# Mutating a minibinder against Sagittula 5'-methylthioadenosine phosphorylase

The target is 5'-methylthioadenosine phosphorylase from Sagittula, possibly a single domain of it: MRLVALALIVTCASPLSAQVTFSSTDSYVMGAGGWTCAKVLETFHGTDESLKGQLAGWVLGVWTRATTEREKGFTDIVENVGGLKIYEATLNECRQAPPSTYLYRVAYKMIENTNPQK

The starting minibinder: SRAERLEEAISILESMIEDLDGRPELRRRFMEALEEAARDDAALREFAELQRGNAEALEKARKAGTESGRRFQRTLLSSSVEALEEMLAQ

Backbone model:
Amino acid sequence: MRLVALALIVTCASPLSAQVTFSSTDSYVMGAGGWTCAKVLETFHGTDESLKGQLAGWVLGVWTRATTEREKGFTDIVENVGGLKIYEATLNECRQAPPSTYLYRVAYKMIENTNPQK
Amino acid sequence: SRAERLEEAISILESMIEDLDGRPELRRRFMEALEEAARDDAALREFAELQRGNAEALEKARKAGTESGRRFQRTLLSSSVEALEEMLAQ
């Protein structure tokens, strides 16, 4: 009677080292904030509802975040103007900027000009 | 002429910037001058449409009567002045 010991060598396949590497000197903007104003306006006038949703969500998200870090006066303006008009005003700033301007720079400038973060 | 209407529109915007709590009638005059200049200019018509979109936001910020409201208005109005000055310079 022959005992066969099967040594199962389980090689742990390391999960693919998909390191999300950020340079310590770089900033990182995800989503529509990294779009140029040319792309923003093309998207707004276009027919791709998924891209339009990404655009609107990004703009409203950054303005919402800004209200958590600023005085009540800032929050009151955002609330009084309302999300739809904030979004439209942000796109209008993009239309008035050079086409190569990034959306996040437009939005950040509007927010900081309205009420600088302390 | 187009140049005269653009110069008038710019002057009205600059007057609004000087008194951000001021009267809403300056906005009407601004839009009238801009619409006149835009009659035969598709780029100016598109610009005028976007400026109409700003009108409600600017009015809500003006009615607030707060420093943040004045700063919000100044940001939008100053951008509009710069854009019109670029269009005037051709």

All structures and binding changes described here are computed predictions, not laboratory measurements.

1. L76R/S79N is predicted to weaken binding greatly relative to the parent, the best design so far. The parent's Leu76 packs against the target's Glu93, and its Ser79 hydrogen-bonds to the same glutamate. Although arginine could in principle pair with Glu93, the candidate has no reliable placement on the target. Either mutation could be responsible.

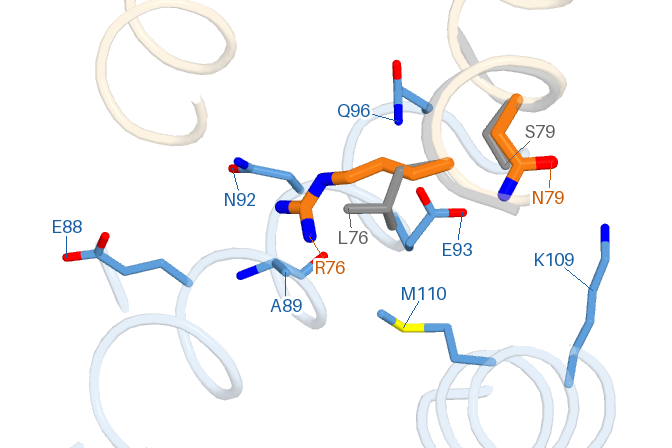
L76R/S79N overlaid on the parent's pose near Asn92, Glu93 and Gln96, with old side chains gray, new ones orange and target residues blue. Dashes in these pictures mark polar contacts in a single prediction; only those that persist from model to model count as bonds in the text.

2. For S68Y, the predicted effect is strongly negative. The binder's Ser68 hydrogen-bonds to Asn115 in a target loop, and with tyrosine no convincing complex forms. The ring probably needs more room than this site offers.

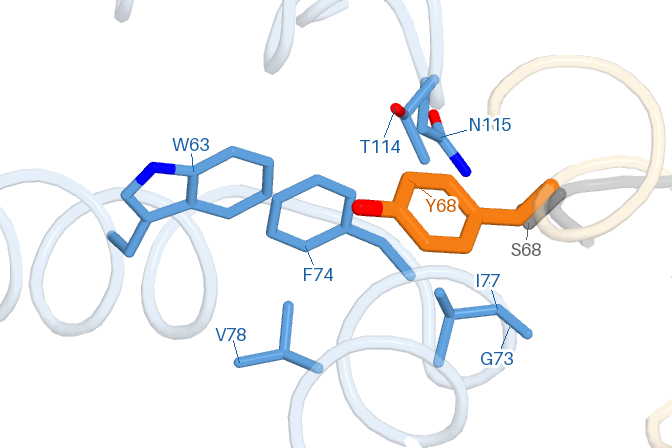
S68Y overlaid on the parent's pose near the target's Gly73, Phe74 and Asn115.

3. L50R leaves predicted binding about the same. Like Leu50, the binder's Arg50 packs against the target's Asn92 and Arg95, and it adds packing and a hydrogen bond with Gln96. However, it brings positive charge close to Arg95, while the binder's Phe47 and Ser80 lose contact with Gln96. Gains and costs may cancel, and the parent stays.

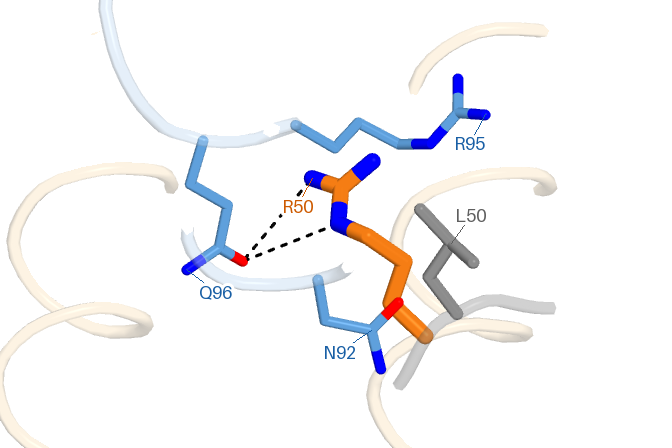
L50R beside the target's Asn92, Arg95 and Gln96.

4. L50I/Q51N is predicted to strengthen binding, and becomes the parent. The binder's Ile50 loses its backbone hydrogen bond to the target's Asn92, but extends its packing from Asn92 and Arg95 to Gln96. The shorter Asn51 gives up Gln51's hydrogen bond to Gln96, and the binder's Glu49 gains a salt bridge with Arg95. The new packing and charge pairing may outweigh the losses, though neither mutation can be credited alone.

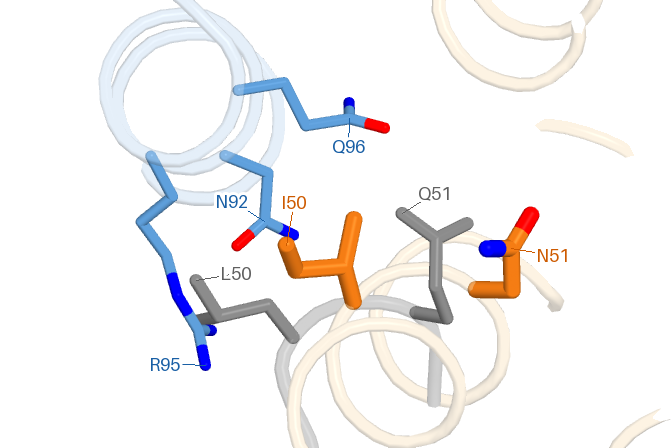
L50I/Q51N with the target's Asn92, Arg95 and Gln96.

5. F72I has a large negative predicted effect. The binder's Phe72 rests against the target's Trp63, Ile77, Ile86 and Thr114, a mostly nonpolar patch. Isoleucine is also hydrophobic, yet yields no dependable pose, suggesting that the ring's size and flat shape matter.

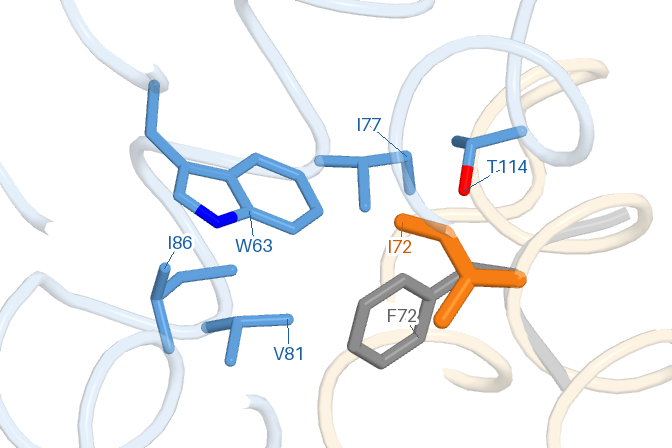
F72I overlaid on the parent's pose among the target's Trp63, Ile77, Ile86 and Thr114.

6. With R71M, the predicted effect is roughly neutral. The binder's Arg71 lies against the target's Asn113, Thr114 and Pro116, whereas methionine touches only Thr114. Neither the charge nor the wider contact appears essential. The parent keeps arginine.

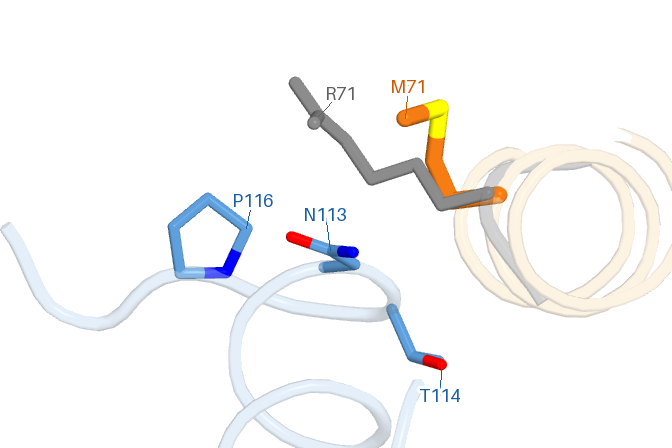
R71M next to the target's Asn113, Thr114 and Pro116.

7. E46Q is predicted to weaken binding sharply. The binder's Glu46 forms a salt bridge with the target's Arg95; glutamine makes no stable contact, and the binder shifts position. Since the two side chains are almost the same size, the negative charge is probably what helps hold the binder in place.

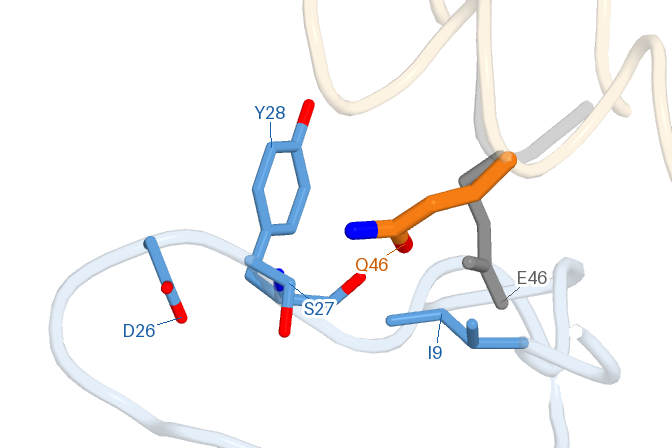
E46Q with the old binder overlaid on the new pose, near the target's Ile9, Asp26, Ser27 and Tyr28.

8. The predicted effect of S68T/F72H is strongly negative, with no trustworthy binding position. The parent's Ser68 sits against the target's Gly73 and hydrogen-bonds to Asn115 and the Phe74 backbone, so threonine's extra methyl group may crowd it. Histidine puts a smaller, more polar ring on the nonpolar patch that Phe72 covers. Their contributions cannot be separated.

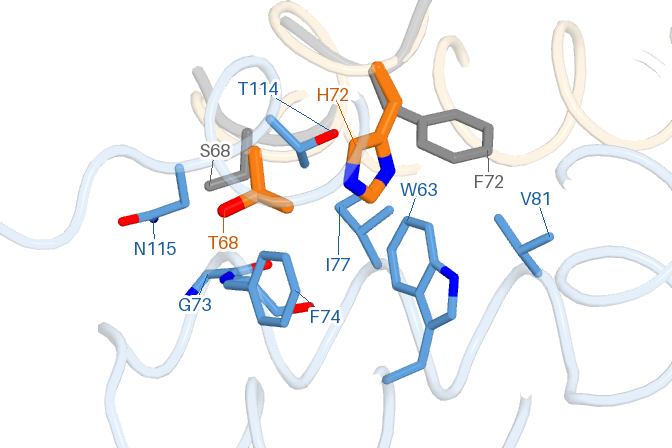
S68T/F72H overlaid on the parent's pose near the target's Trp63, Gly73, Phe74, Ile77 and Asn115.

9. F72V greatly weakens predicted binding and leaves the binder's placement uncertain. Valine is smaller still than isoleucine and presumably cannot span the target's Trp63, Ile77, Ile86 and Thr114 as phenylalanine does.

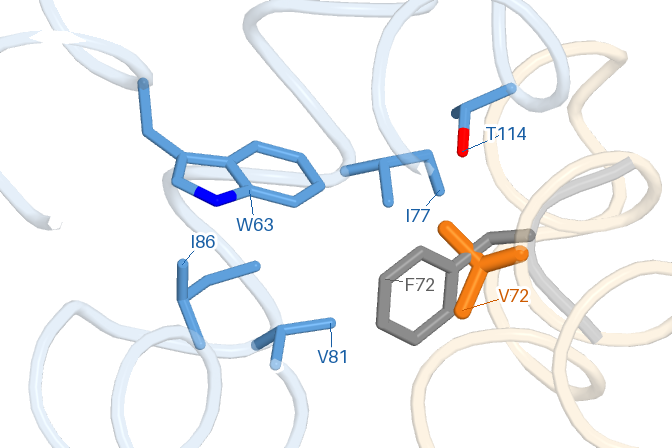
F72V overlaid on the parent's pose among the target's Trp63, Ile77, Ile86 and Thr114.

10. For E56R, the predicted effect is severely negative. The binder's Glu56 packs against the target's Lys85 and forms a salt bridge with it. Reversing the charge likely turns attraction into repulsion, and no credible complex emerges.

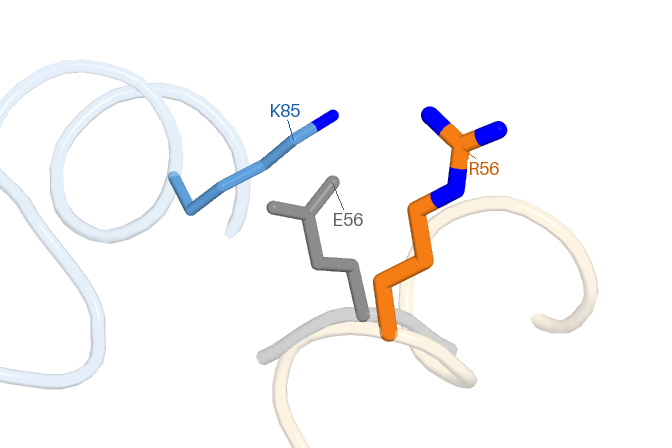
E56R overlaid on the parent's pose beside the target's Lys85.

11. I50Y is predicted to weaken binding substantially. The binder's Tyr50 packs on the target's Asn92 and restores the backbone hydrogen bond to it, but loses isoleucine's contacts with Arg95 and Gln96. The salt bridge from the binder's Glu49 to Arg95 also disappears. A rigid ring seems to fit this stretch of target helix poorly.

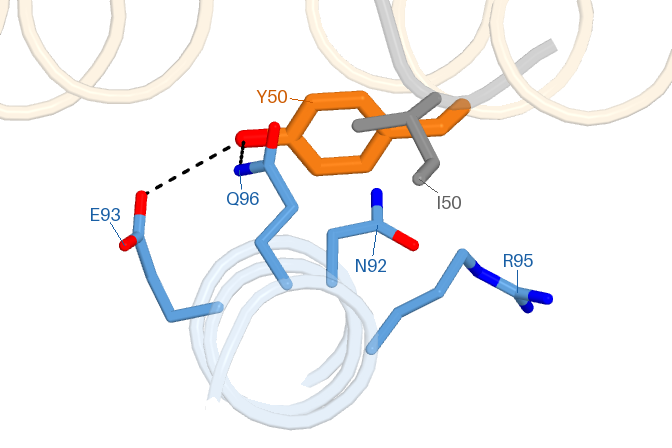
I50Y with the target's Asn92, Glu93, Arg95 and Gln96.

12. N54H brings a large predicted loss of binding, without a well-defined pose. The binder's Asn54 hydrogen-bonds to the target's Asn92. Histidine can also form hydrogen bonds, but its bulkier ring may not reproduce the amide's geometry.

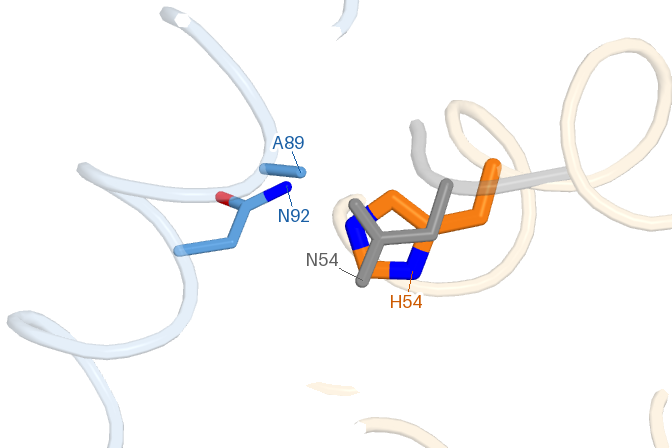
N54H overlaid on the parent's pose near the target's Ala89 and Asn92.

13. I50F/A64S has a negative predicted effect. The binder's Phe50 contacts the target's Asn92 and Arg95 but not Gln96, and its Ser64 only grazes Ile77, where alanine brushed both Ile77 and Asn80. The binder also loses Glu49's salt bridge to Arg95 and Thr75's packing on Met110 and Asn113. The resemblance to I50Y points toward the ring, although A64S may contribute.

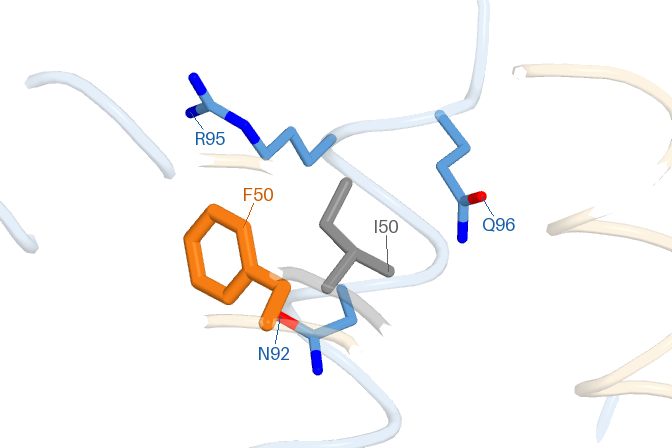
I50F beside the target's Asn92, Arg95 and Gln96.

14. T75K is predicted to weaken binding markedly. The binder's compact Thr75 packs against the target's Met110 and Asn113, and lysine gives no reliable complex. Its length may be hard to accommodate, and its charge may be unwelcome near the target's Lys109.

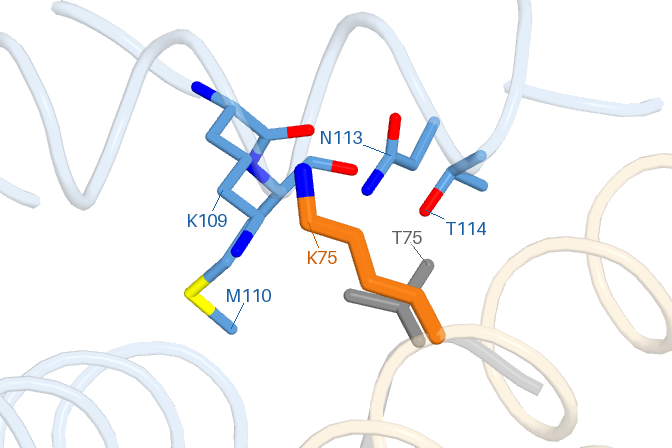
T75K overlaid on the parent's pose near the target's Lys109, Met110 and Asn113.

15. With I50V/A57R, the predicted effect is strongly negative and the binding position is unresolved. Valine may reduce the binder's packing on the target's Asn92, Arg95 and Gln96. The binder's Ala57 lightly touches the target's Val81 and Lys85, so arginine could introduce both crowding and repulsion. Either change might explain the result.

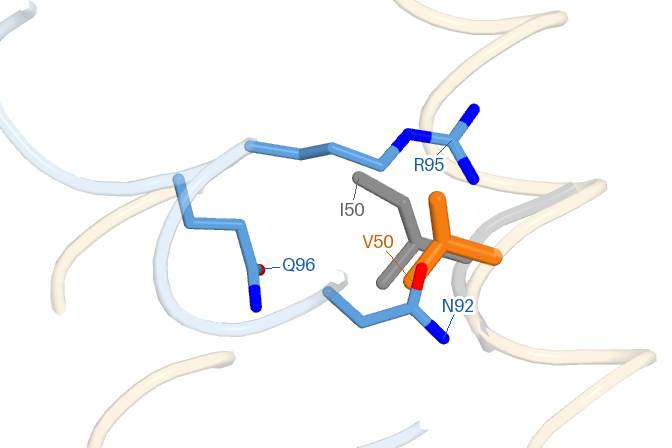
I50V overlaid on the parent's pose beside the target's Asn92, Arg95 and Gln96.

16. I50L/S68D greatly weakens predicted binding, and no convincing pose remains. Leucine at binder position 50 was compatible with the starting complex, which makes S68D the likelier cause, though this is not isolated. Aspartate would put a larger, charged group where serine meets the target's Gly73, Phe74 and Asn115.

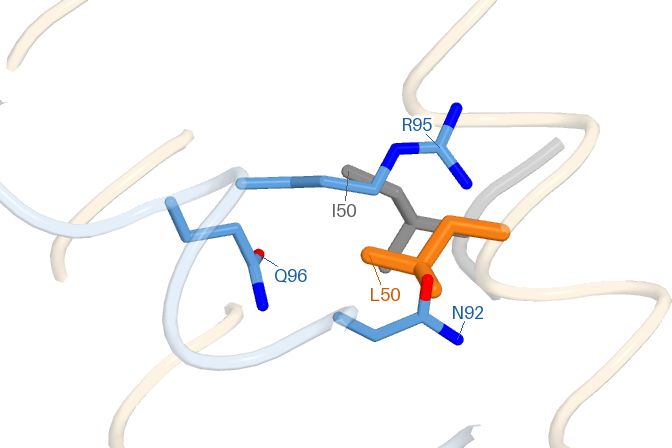
I50L overlaid on the parent's pose beside the target's Asn92, Arg95 and Gln96.

17. The predicted effect of I50K is large and negative, leaving no dependable complex. Lysine replaces the binder's nonpolar contact with the target's Asn92, Arg95 and Gln96 by a positively charged side chain. Repulsion from Arg95 cannot be the whole explanation, since arginine was tolerated here in the earlier parent. The contacts do not settle the difference.

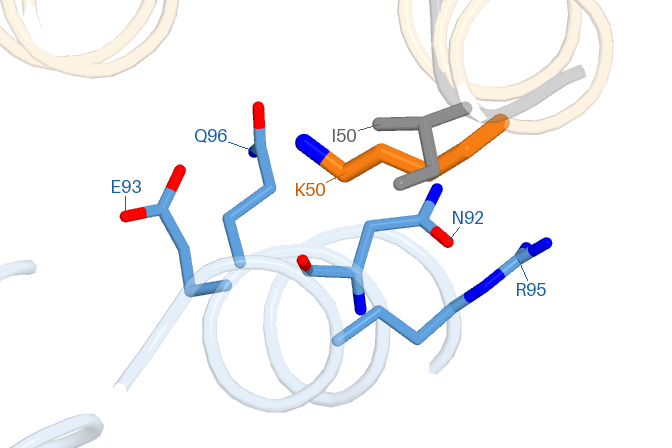
I50K overlaid on the parent's pose near the target's Asn92, Glu93, Arg95 and Gln96.

18. L76Y is predicted to weaken binding severely. The parent's Leu76 packs against the target's Ala89 and Glu93, whereas the tyrosine candidate cannot be placed with confidence. The space against this target helix may be too shallow for a ring.

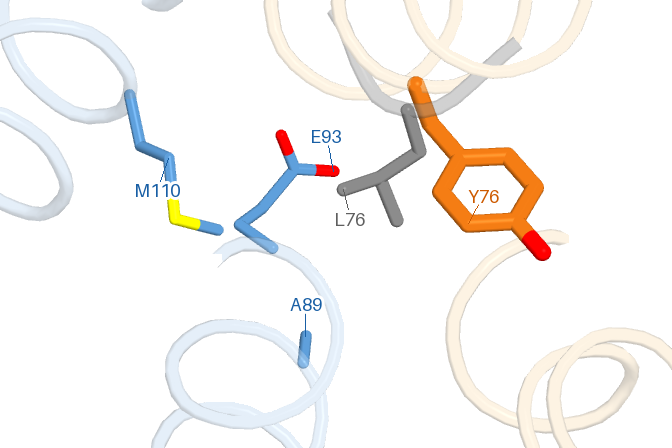
L76Y overlaid on the parent's pose near the target's Ala89, Glu93 and Met110.

19. For A43E, the predicted effect is positive, and the mutation is kept. Neither alanine nor glutamate at binder position 43 makes a lasting contact with the target, so direct contacts do not explain the gain. An effect on the binder's helix or on long-range electrostatics is possible.

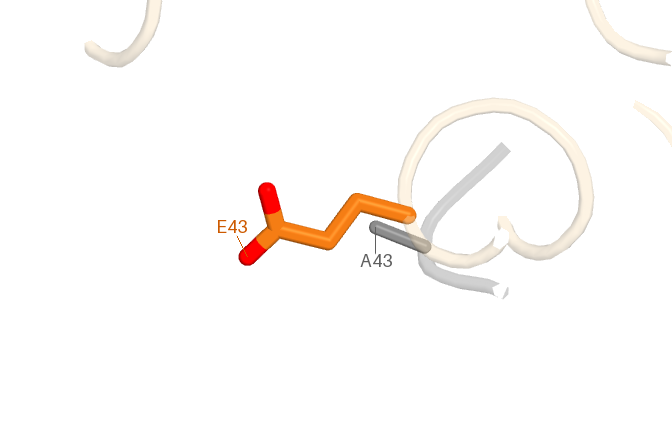
A43E on the binder, with no target residue close enough to be drawn.

The best design carries A43E/L50I/Q51N and is predicted to bind far better than the starting minibinder, with a confidently modelled interface: SRAERLEEAISILESMIEDLDGRPELRRRFMEALEEAARDDAELREFAEINRGNAEALEKARKAGTESGRRFQRTLLSSSVEALEEMLAQ

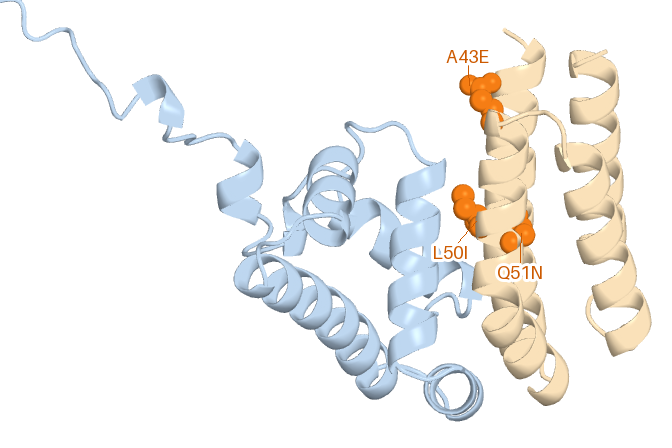
The final complex, with the target pale blue, the binder pale orange and the side chains that differ from the start as orange spheres.

The predictions favor a binder that combines a nonpolar anchor with acidic partners for the target's basic residues. On the binder's fourth helix, Phe72 covers the target's Trp63, Ile77, Val81, Ile86 and Thr114, and smaller aliphatic side chains do not replace it. Nearby binder positions appear to need modest size: Ser68 for hydrogen bonding to the target's Asn115, Thr75 against Met110 and Asn113, and Leu76 against Ala89 and Glu93. The binder's Ser79 and Ser80 hydrogen-bond to Glu93 and Gln96 respectively, while its position 71 tolerates either arginine or methionine.

On the third helix, the predictions favor Ile50, obtained together with Asn51, against the target's Asn92, Arg95 and Gln96, and Asn54 as a hydrogen-bonding partner for Asn92. They favor glutamate at binder position 46 facing Arg95, at 56 facing Lys85, and at 43 outside the contact surface. The final binder also pairs Glu49 with Arg95 and Glu82 with Lys109, though neither glutamate was varied. The changes to avoid are neutralizing Glu46, reversing the charge of Glu56, shrinking Phe72, placing a ring or lysine at position 50, and adding bulk at positions 54, 68, 75 or 76.